Editing an antibody against a Solimonas DUF3135 protein

The starting design is an antibody Fv, a paired heavy-chain and light-chain variable domain, set against a largely helical face of a DUF3135 domain-containing protein from Solimonas. All structures and binding effects here come from computation, and none was measured.

Target: MSWRLPIGGPGPEPVEFLADALAASPARRESLWQELRTADPGTDQKLRVALMQSVPDHSGYNRAVAQKRLRKLLSQHLSPGQRAAAQVRLSELDSASQCQVEVQSLRQRMAAVVEIERRLNGGR

Starting design: VH: QVQLQQPGAELVKPGASVKVSCKASGYTFSGDDMYWVKQRPGQGLEWIGRINTYRGSTNYNQKFKGKATLTVDKSSSTAYMQLSSLTSEDSAVYYCAIDLFYVPDDSEYWGQGTSVTVSS VL: DIVMTQSQKFMSTSVGDRVSVTCKASQNIGFALAWYQQKPGQSPKALIYSASERYSGVPDRFTGSGSGTDFTLTISNVQSEDLAEYFCQQEFSAPYTFGAGTKLELK

Predicted complex (target, then binder):
């Protein structure tokens, strides 16, 4: 099934679009990205651009930009399906970002402990 | 190179309206969001609202509903903010800014600001 | 509306110093925080988005950190051109509110 989005025609729900993008090969993801950039610049197209920017392994990937853009879209009028997709994906991305911060903190604390042990063992 | 040009100053009477322009050069309106910011000396920055530069859809800070009206003219790549029923509280510098959505990295450009002075 | 608080209106520094500007949100905003620089007579210039991401062309001596409610802009090796006013802005939900600003001055 092509994910080309005709203006005014029925297309996949934004959640389905995201799921298919996440399952796609890197080559397919790049094709989707390029196609989206030339579509009609309405709210639906902006949403799919932002969702696609949250998907890795293509030239448009940028998690931080995707998070920012999804937040801005949630402050605008969205259909229930559009809002659900944006809210769910943003929540996933925010959780991943928070987890990354926590891992970094743990790594820094572990490095400090290792250095303390090195100094103690080197003195012993 | 995107540049946003605004008039430097507007002198207006209380109770009147003013329409502040923001003309894009090096860029044609294509659906990126343009937004407006108010700055009074010593009172910081206030986000007024946004407009889609292609479809013209808007969102306003509730504080500015009824005060500010945002429009665009795609043929001239010019955005406008109209301020109505002017009072001294509306005397400020007003900036337009554009957030380029269709590039991989985040990009933001600001006009130089328009000083609006409400005086009898 | 989300209130953004910059508790220090003025901070004194010297060229070559390391200085930190703080910003506190009235609710958890995750990483949705931007920093702006404004010099007299100029428009604001975007420095940081999403708490820690530098815009293109921003020197790496500017670093953003924090999440949730507490955020910091750190300027290492302060240069004379860094003497300006710094504003935080939350990007979490409209209206996208700003802090009152922190003016960085010479000692």
């Amino acid at each position: 099934m092509s994910w080309r989005l005709p203006i005014g025609g029925p297309g996949p729900e934004p959640v389905e679009f995201l799921a298919d993008a996440l399952a796609a090969s890197p080559a397919r993801r790049e094709s989707l990205w390029q196609e989206l950039r030339t579509a009609d610049p309405g709210t639906d197209q902006k949403l799919r651009v932002a969702l696609m920017q949250s998907v890795p392994d293509h030239s448009g990937y940028n998690r931080a930009v995707a998070q920012k853009r999804l937040r801005k879209l949630l402050s605008q009028h969205l259909s229930p399906g559009q809002r659900a997709a944006a809210q769910v994906r943003l929540s996933e991305l925010d959780s991943a970002s928070q987890c990354q911060v926590e891992v970094q903190s743990l790594r820094q604390r572990m490095a400090a402990v290792v250095e303390i042990e090195r100094r103690l063992n080197g003195g012993r | 190179q995107v540049q946003l040009q605004q008039p430097g100053a507007e002198l207006v009477k209380p109770g009147a309206s003013v329409k502040v322009s923001c003309k894009a050069s090096g860029y044609t309106f294509s659906g990126d969001d343009m937004y407006w910011v108010k700055q009074r000396p010593g009172q910081g920055l206030e986000w007024i609202g946004r407009i889609n530069t292609y479809r013209g859809s808007t969102n306003y800070n509730q504080k500015f509903k009824g005060k500010a009206t945002l429009t665009v003219d795609k043929s001239s790549s010019t955005a406008y903010m109209q301020l109505s029923s002017l009072t001294s509280e509306d005397s400020a510098v007003y900036y337009c800014a554009i957030d380029l959505f269709y590039v991989p990295d985040d990009s933001e450009y600001w006009g130089q600001g328009t000083s609006v002075t409400v005086s009898s | 509306d989300i209130v953004m608080t910059q508790s220090q209106k003025f901070m004194s520094t010297s060229v070559g110093d390391r200085v930190s500007v703080t910003c506190k949100a009235s609710q958890n905003i995750g990483f949705a925080l931007a920093w702006y620089q404004q010099k007299p007579g100029q428009s604001p210039k975007a420095l940081i988005y999403s708490a820690s991401e530098r815009y293109s062309g921003v020197p790496d001596r500017f670093t953003g950190s924090g999440s949730g409610t507490d955020f910091t802009l750190t300027i290492s090796n302060v240069q004379s051109e860094d003497l300006a006013e710094y504003f935080c802005q939350q990007e979490f939900s409209a209206p996208y509110t700003f802090g009152a600003g922190t003016k960085l001055e010479l000692k």

Residues are numbered sequentially along each chain. The heavy-chain CDR-H3 loop lies across the target's Lys46, Val49 and Arg69, while acidic side chains on the binder pair with the target's Lys46, Lys68 and Lys72. The light chain covers the target from Ala64 to Ser75 and reaches Ser97 and Gln98. Below, the binder's residues carry a chain label, and all others belong to the target.

Q: Heavy-chain Asp99 forms a salt bridge with Lys72. If the D99E variant were made, would it be predicted to lose grip on the target?

A: No, its predicted grip tightens. Glutamate keeps the bridge, and its extra carbon may let it reach the lysine more comfortably. This variant becomes the best design so far.

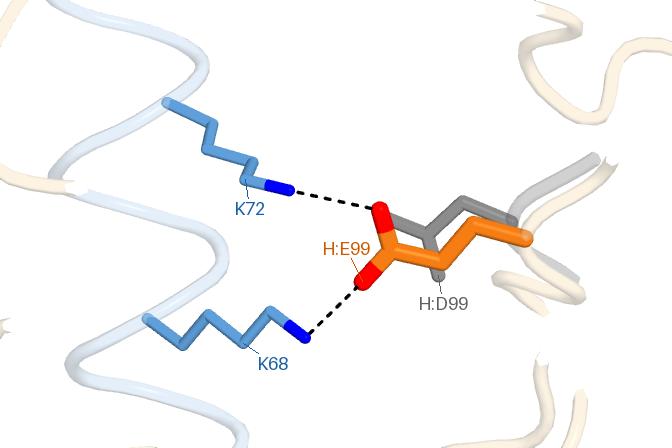
Heavy-chain D99E beside Lys68 and Lys72, with the old side chain in gray, the new one in orange and target residues in blue. Only one of the repeated predictions is pictured each time, with dashes for its possible hydrogen bonds; some don't hold up in repeat predictions, and the text doesn't count them.

Q: Heavy-chain Asp32 only grazes Lys46. Is the D32N variant expected to keep, gain or lose binding?

A: It is likely to lose binding, and the edit is dropped. Asparagine makes no steady contact, and heavy-chain Arg55 loses a hydrogen bond to the Pro41 backbone. The acid may have attracted Lys46 from a distance or helped position the neighboring loops.

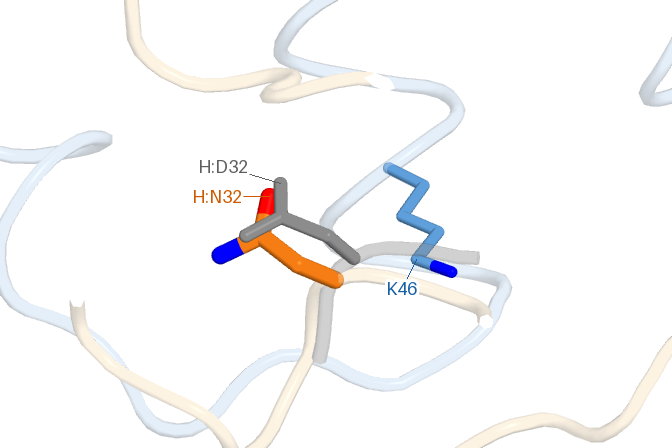
Heavy-chain D32N near Lys46.

Q: Heavy-chain Phe101 packs against Lys46, Val49 and Arg69, heavy-chain Asp106 pairs with Lys68, and light-chain Tyr55 hydrogen-bonds to that same lysine. Are heavy-chain F101R and D106A, with light-chain Y55Q, expected to increase affinity?

A: No; a large decrease is expected, so all are discarded. The arginine keeps a backbone hydrogen bond to Arg69 but gives up the packing and brings positive charge close to Lys46. Lys68 also loses two partners. Any of these changes could contribute.

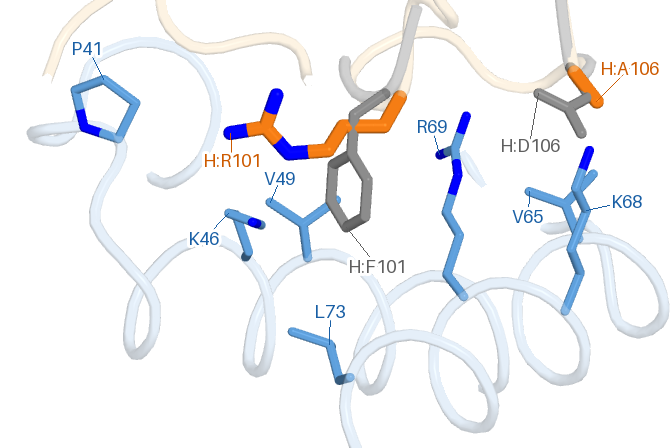
Heavy-chain F101R and D106A among Lys46, Val49, Lys68 and Arg69.

Q: Heavy-chain Arg55 pairs with Asp40 and lies against Pro41 and Gly42. Does R55V hurt predicted binding when joined by F101L and D106K, at the heavy-chain positions just tested?

A: Yes, predicted binding suffers, and none is kept. Valine loses the salt bridge, leucine packs against Arg69 alone, and lysine sets a like charge beside Lys68. Lost packing and repulsion are both plausible causes.

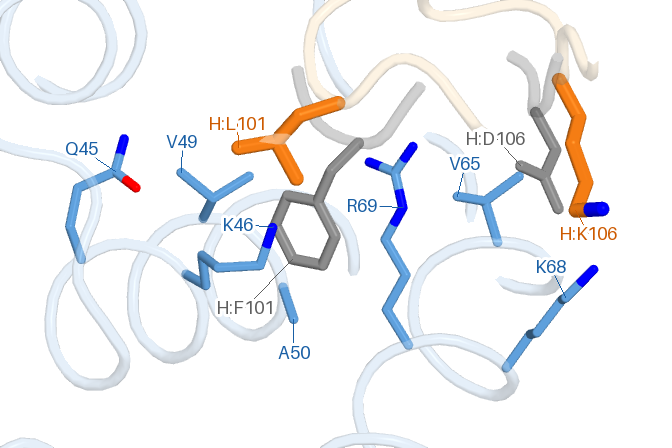
Heavy-chain F101L and D106K with Lys46, Val49, Val65, Lys68 and Arg69.

Q: Heavy-chain Asp105 hydrogen-bonds to Asn62, light-chain Phe31 rests on Ser97, Gln98 and Val101, and light-chain Glu53 touches Ala64. Would a variant with heavy-chain D105G and light-chain F31A and E53P lose its modelled grip?

A: Yes, its modelled grip loosens greatly, and it is set aside. Proline still touches Ala64, but glycine loses the hydrogen bond and alanine cannot cover the ring's patch. Glycine and proline may also disturb their loops, so the blame cannot be assigned.

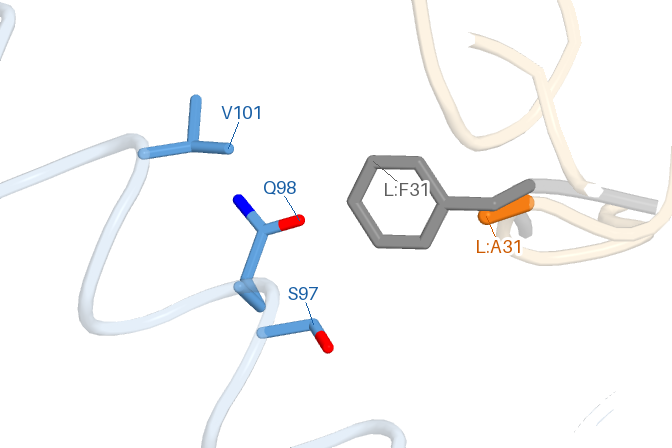
Light-chain F31A opposite Ser97, Gln98 and Val101.

Q: Heavy-chain Arg55 and Asp106 still pair with Asp40 and Lys68 respectively, while light-chain Gly30 has no steady contact. Should we expect heavy-chain R55E and D106E, with light-chain G30R, to keep, gain or lose binding?

A: They are likely to gain binding, and this is now the best design so far. Heavy-chain Glu55 gives up Asp40 for a hydrogen bond to the Thr43 backbone, and heavy-chain Glu106 keeps the Lys68 bridge. Light-chain Arg30 forms a new bridge to Asp94, though it sits close to the like-charged Arg71. That added pairing may help, but the three edits share the credit.

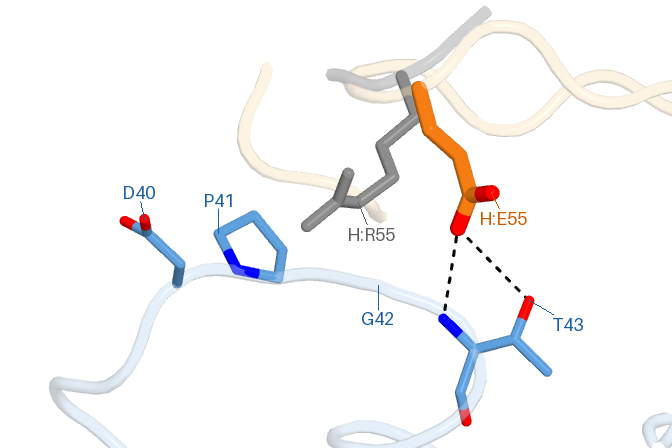
Heavy-chain R55E beside Asp40, Pro41, Gly42 and Thr43.

Q: Heavy-chain Ser30 brushes Pro41, heavy-chain Tyr54 packs against it, and light-chain Arg30 sits between Asp94 and Arg71. Are heavy-chain S30R and Y54R, with light-chain R30K, expected to increase affinity?

A: Yes, an increase is expected, making this the best design so far. Heavy-chain Arg54 restores a salt bridge to Asp40 from a new position, while heavy-chain Arg30 only skims Arg37 and Pro41. Light-chain Lys30 holds Asp94 without crowding Arg71. Better charge matching is a reasonable explanation for the set.

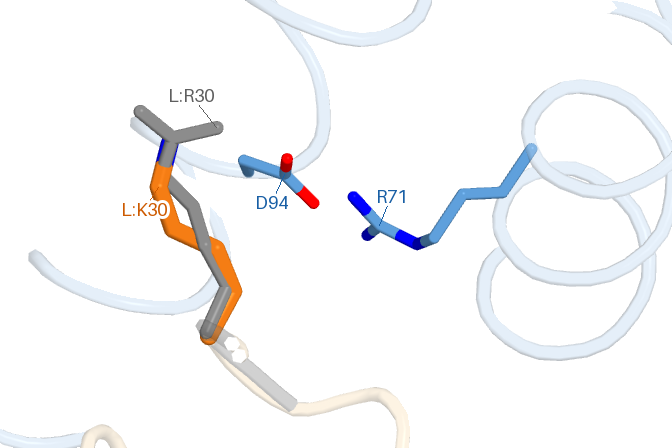
Light-chain R30K with Arg71 and Asp94.

Q: Heavy-chain Arg30 makes only glancing contact, heavy-chain Arg50 packs against Gln76, and light-chain Tyr55 hydrogen-bonds to Lys68. Do heavy-chain R30W and R50N, with light-chain Y55K, hurt computed binding?

A: Yes, computed binding weakens, and the edits are left behind. Tryptophan finds almost nothing to rest on, the other two new side chains lose steady contact, and light-chain Tyr49 slips off Lys68. Contacts given up without replacement probably account for the decline.

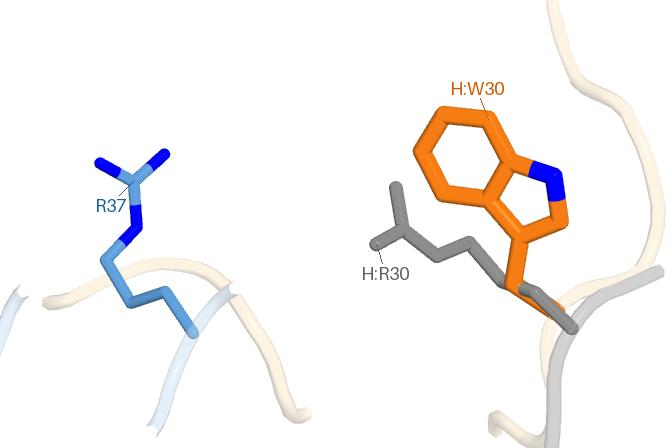
Heavy-chain R30W near Arg37.

Q: Heavy-chain Asn52 is just within reach of Lys46. If the N52D variant were made, would its predicted grip loosen?

A: No, the predicted grip stays about the same, and the edit is not adopted. Aspartate does form a salt bridge with Lys46. That lysine already pairs with heavy-chain Asp33, so a second acid may add little.

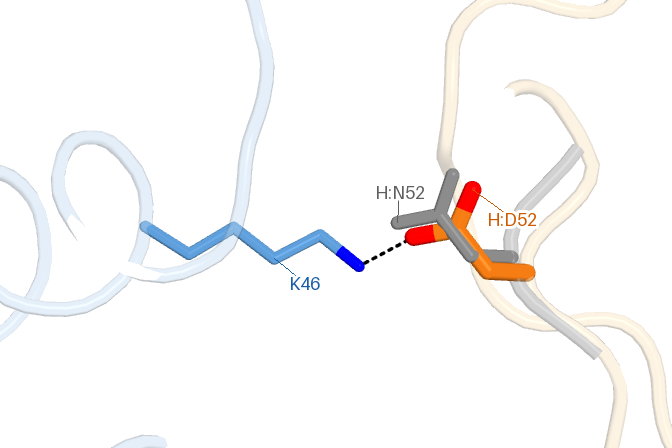
Heavy-chain N52D beside Lys46.

Q: Heavy-chain Val103 hydrogen-bonds to Arg69 through its backbone, heavy-chain Asp105 bonds to Asn62, and light-chain Phe92 lies against Arg71. Are heavy-chain V103L and D105E, with light-chain F92Y, expected to keep, gain or lose binding?

A: They are likely to keep it, leaving the best design so far unchanged. Leucine preserves the backbone bond and tyrosine the packing. The Asn62 hydrogen bond and the Asp94 salt bridge both disappear, and the contacts do not explain why this costs so little.

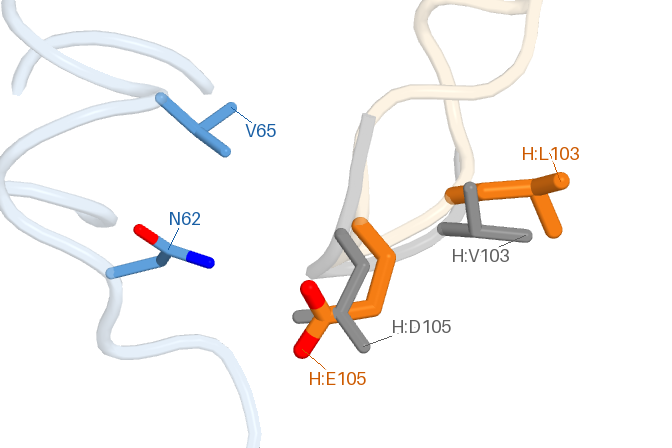
Heavy-chain D105E and V103L near Asn62 and Val65.

Q: Heavy-chain Ser57 has no steady contact with the target. Is S57D expected to increase affinity?

A: No; little change is expected, and serine stays. Aspartate also finds no partner, presumably because it is too far from the target's positive charges.

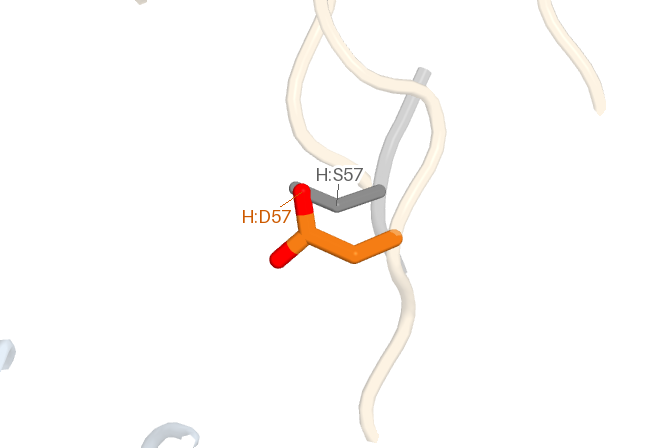
Heavy-chain S57D, with no target residue close enough to be drawn.

Q: Light-chain Glu53 packs against Ala64. Does E53Y hurt predicted binding?

A: No, predicted binding is essentially unchanged, and glutamate is retained. Tyrosine touches the same alanine, which suggests that this contact needs no charge and has little use for a ring.

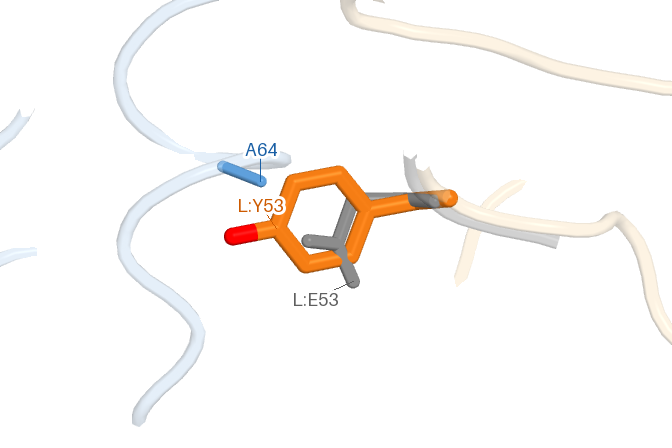
Light-chain E53Y beside Ala64.

Q: Heavy-chain Asn52 grazes Lys46, heavy-chain Ser57 stands clear, and light-chain Phe92 lies against Arg71. Would combining heavy-chain N52D and S57D with light-chain F92Y loosen the modelled grip?

A: No, the modelled grip is much as before, and the combination is not carried forward. The extra Lys46 bridge returns, heavy-chain Asp57 remains unpaired, and tyrosine packs as phenylalanine did. Edits that made little difference earlier do not add up to a gain here.

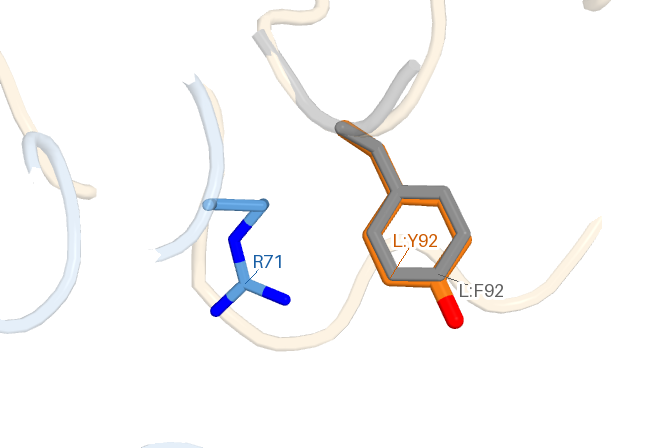
Light-chain F92Y beside Arg71.

Q: Light-chain Glu91 packs against Lys68 and forms a salt bridge with it. Is the E91W variant expected to keep, gain or lose binding?

A: It is likely to lose binding, so glutamate remains. Tryptophan spreads over Lys68, Arg71 and Lys72, but the bridge is gone and light-chain Ala32 loses contact with Arg71. In this positive cluster, charge appears to be worth more than extra surface.

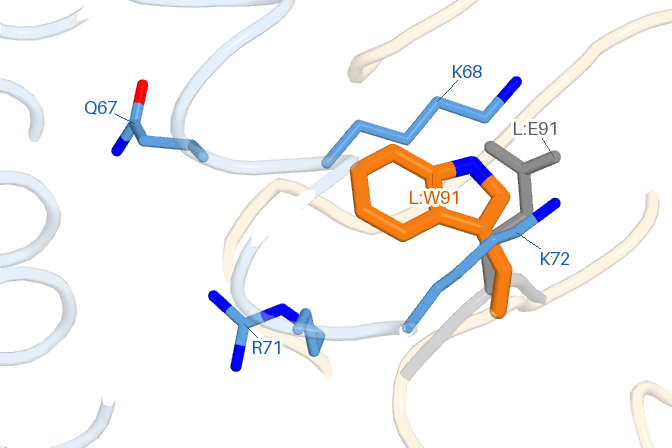
Light-chain E91W among Gln67, Lys68, Arg71 and Lys72.

The best design overall carries heavy-chain S30R, Y54R, R55E, D99E and D106E, plus light-chain G30K, reached by way of arginine. It is predicted to bind far better than the start, and its interface is modelled with confidence.

Final design: VH: QVQLQQPGAELVKPGASVKVSCKASGYTFRGDDMYWVKQRPGQGLEWIGRINTREGSTNYNQKFKGKATLTVDKSSSTAYMQLSSLTSEDSAVYYCAIELFYVPDESEYWGQGTSVTVSS VL: DIVMTQSQKFMSTSVGDRVSVTCKASQNIKFALAWYQQKPGQSPKALIYSASERYSGVPDRFTGSGSGTDFTLTISNVQSEDLAEYFCQQEFSAPYTFGAGTKLELK

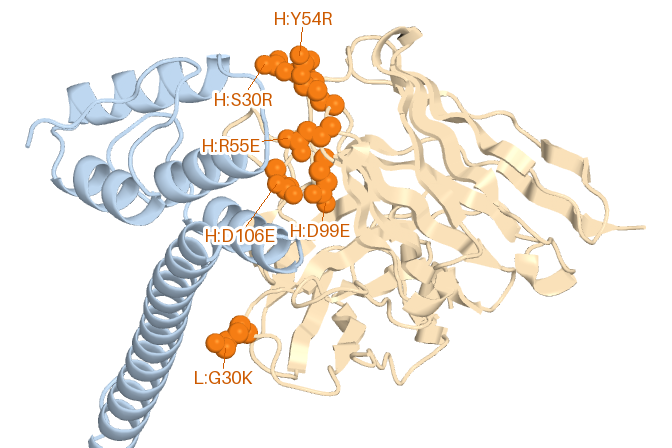
The whole final complex, with the target in pale blue, the binder in pale orange and side chains that differ from the start as orange spheres.

The predictions favor acids facing the target's lysines: heavy-chain Glu99 at Lys72, light-chain Glu91 and heavy-chain Glu106 at Lys68, and heavy-chain Asp33 at Lys46, with heavy-chain Asp32 nearby. Single edits support this at heavy-chain 32 and 99 and light-chain 91. Positive side chains appear to suit the acidic edges, with heavy-chain Arg54 at Asp40 and light-chain Lys30 at Asp94.

On the evidence of grouped edits, the predictions also favor keeping aromatic rings at heavy-chain 101 and light-chain 31 and 55, along with the CDR-H3 backbone bonds to Arg69. Heavy-chain 52 and 57 and light-chain 53 tolerate some change but offered no gain. Avoid placing positive charge against Lys46 or Lys68, shrinking well-packed rings, or trading a salt bridge to Lys68 for bulk.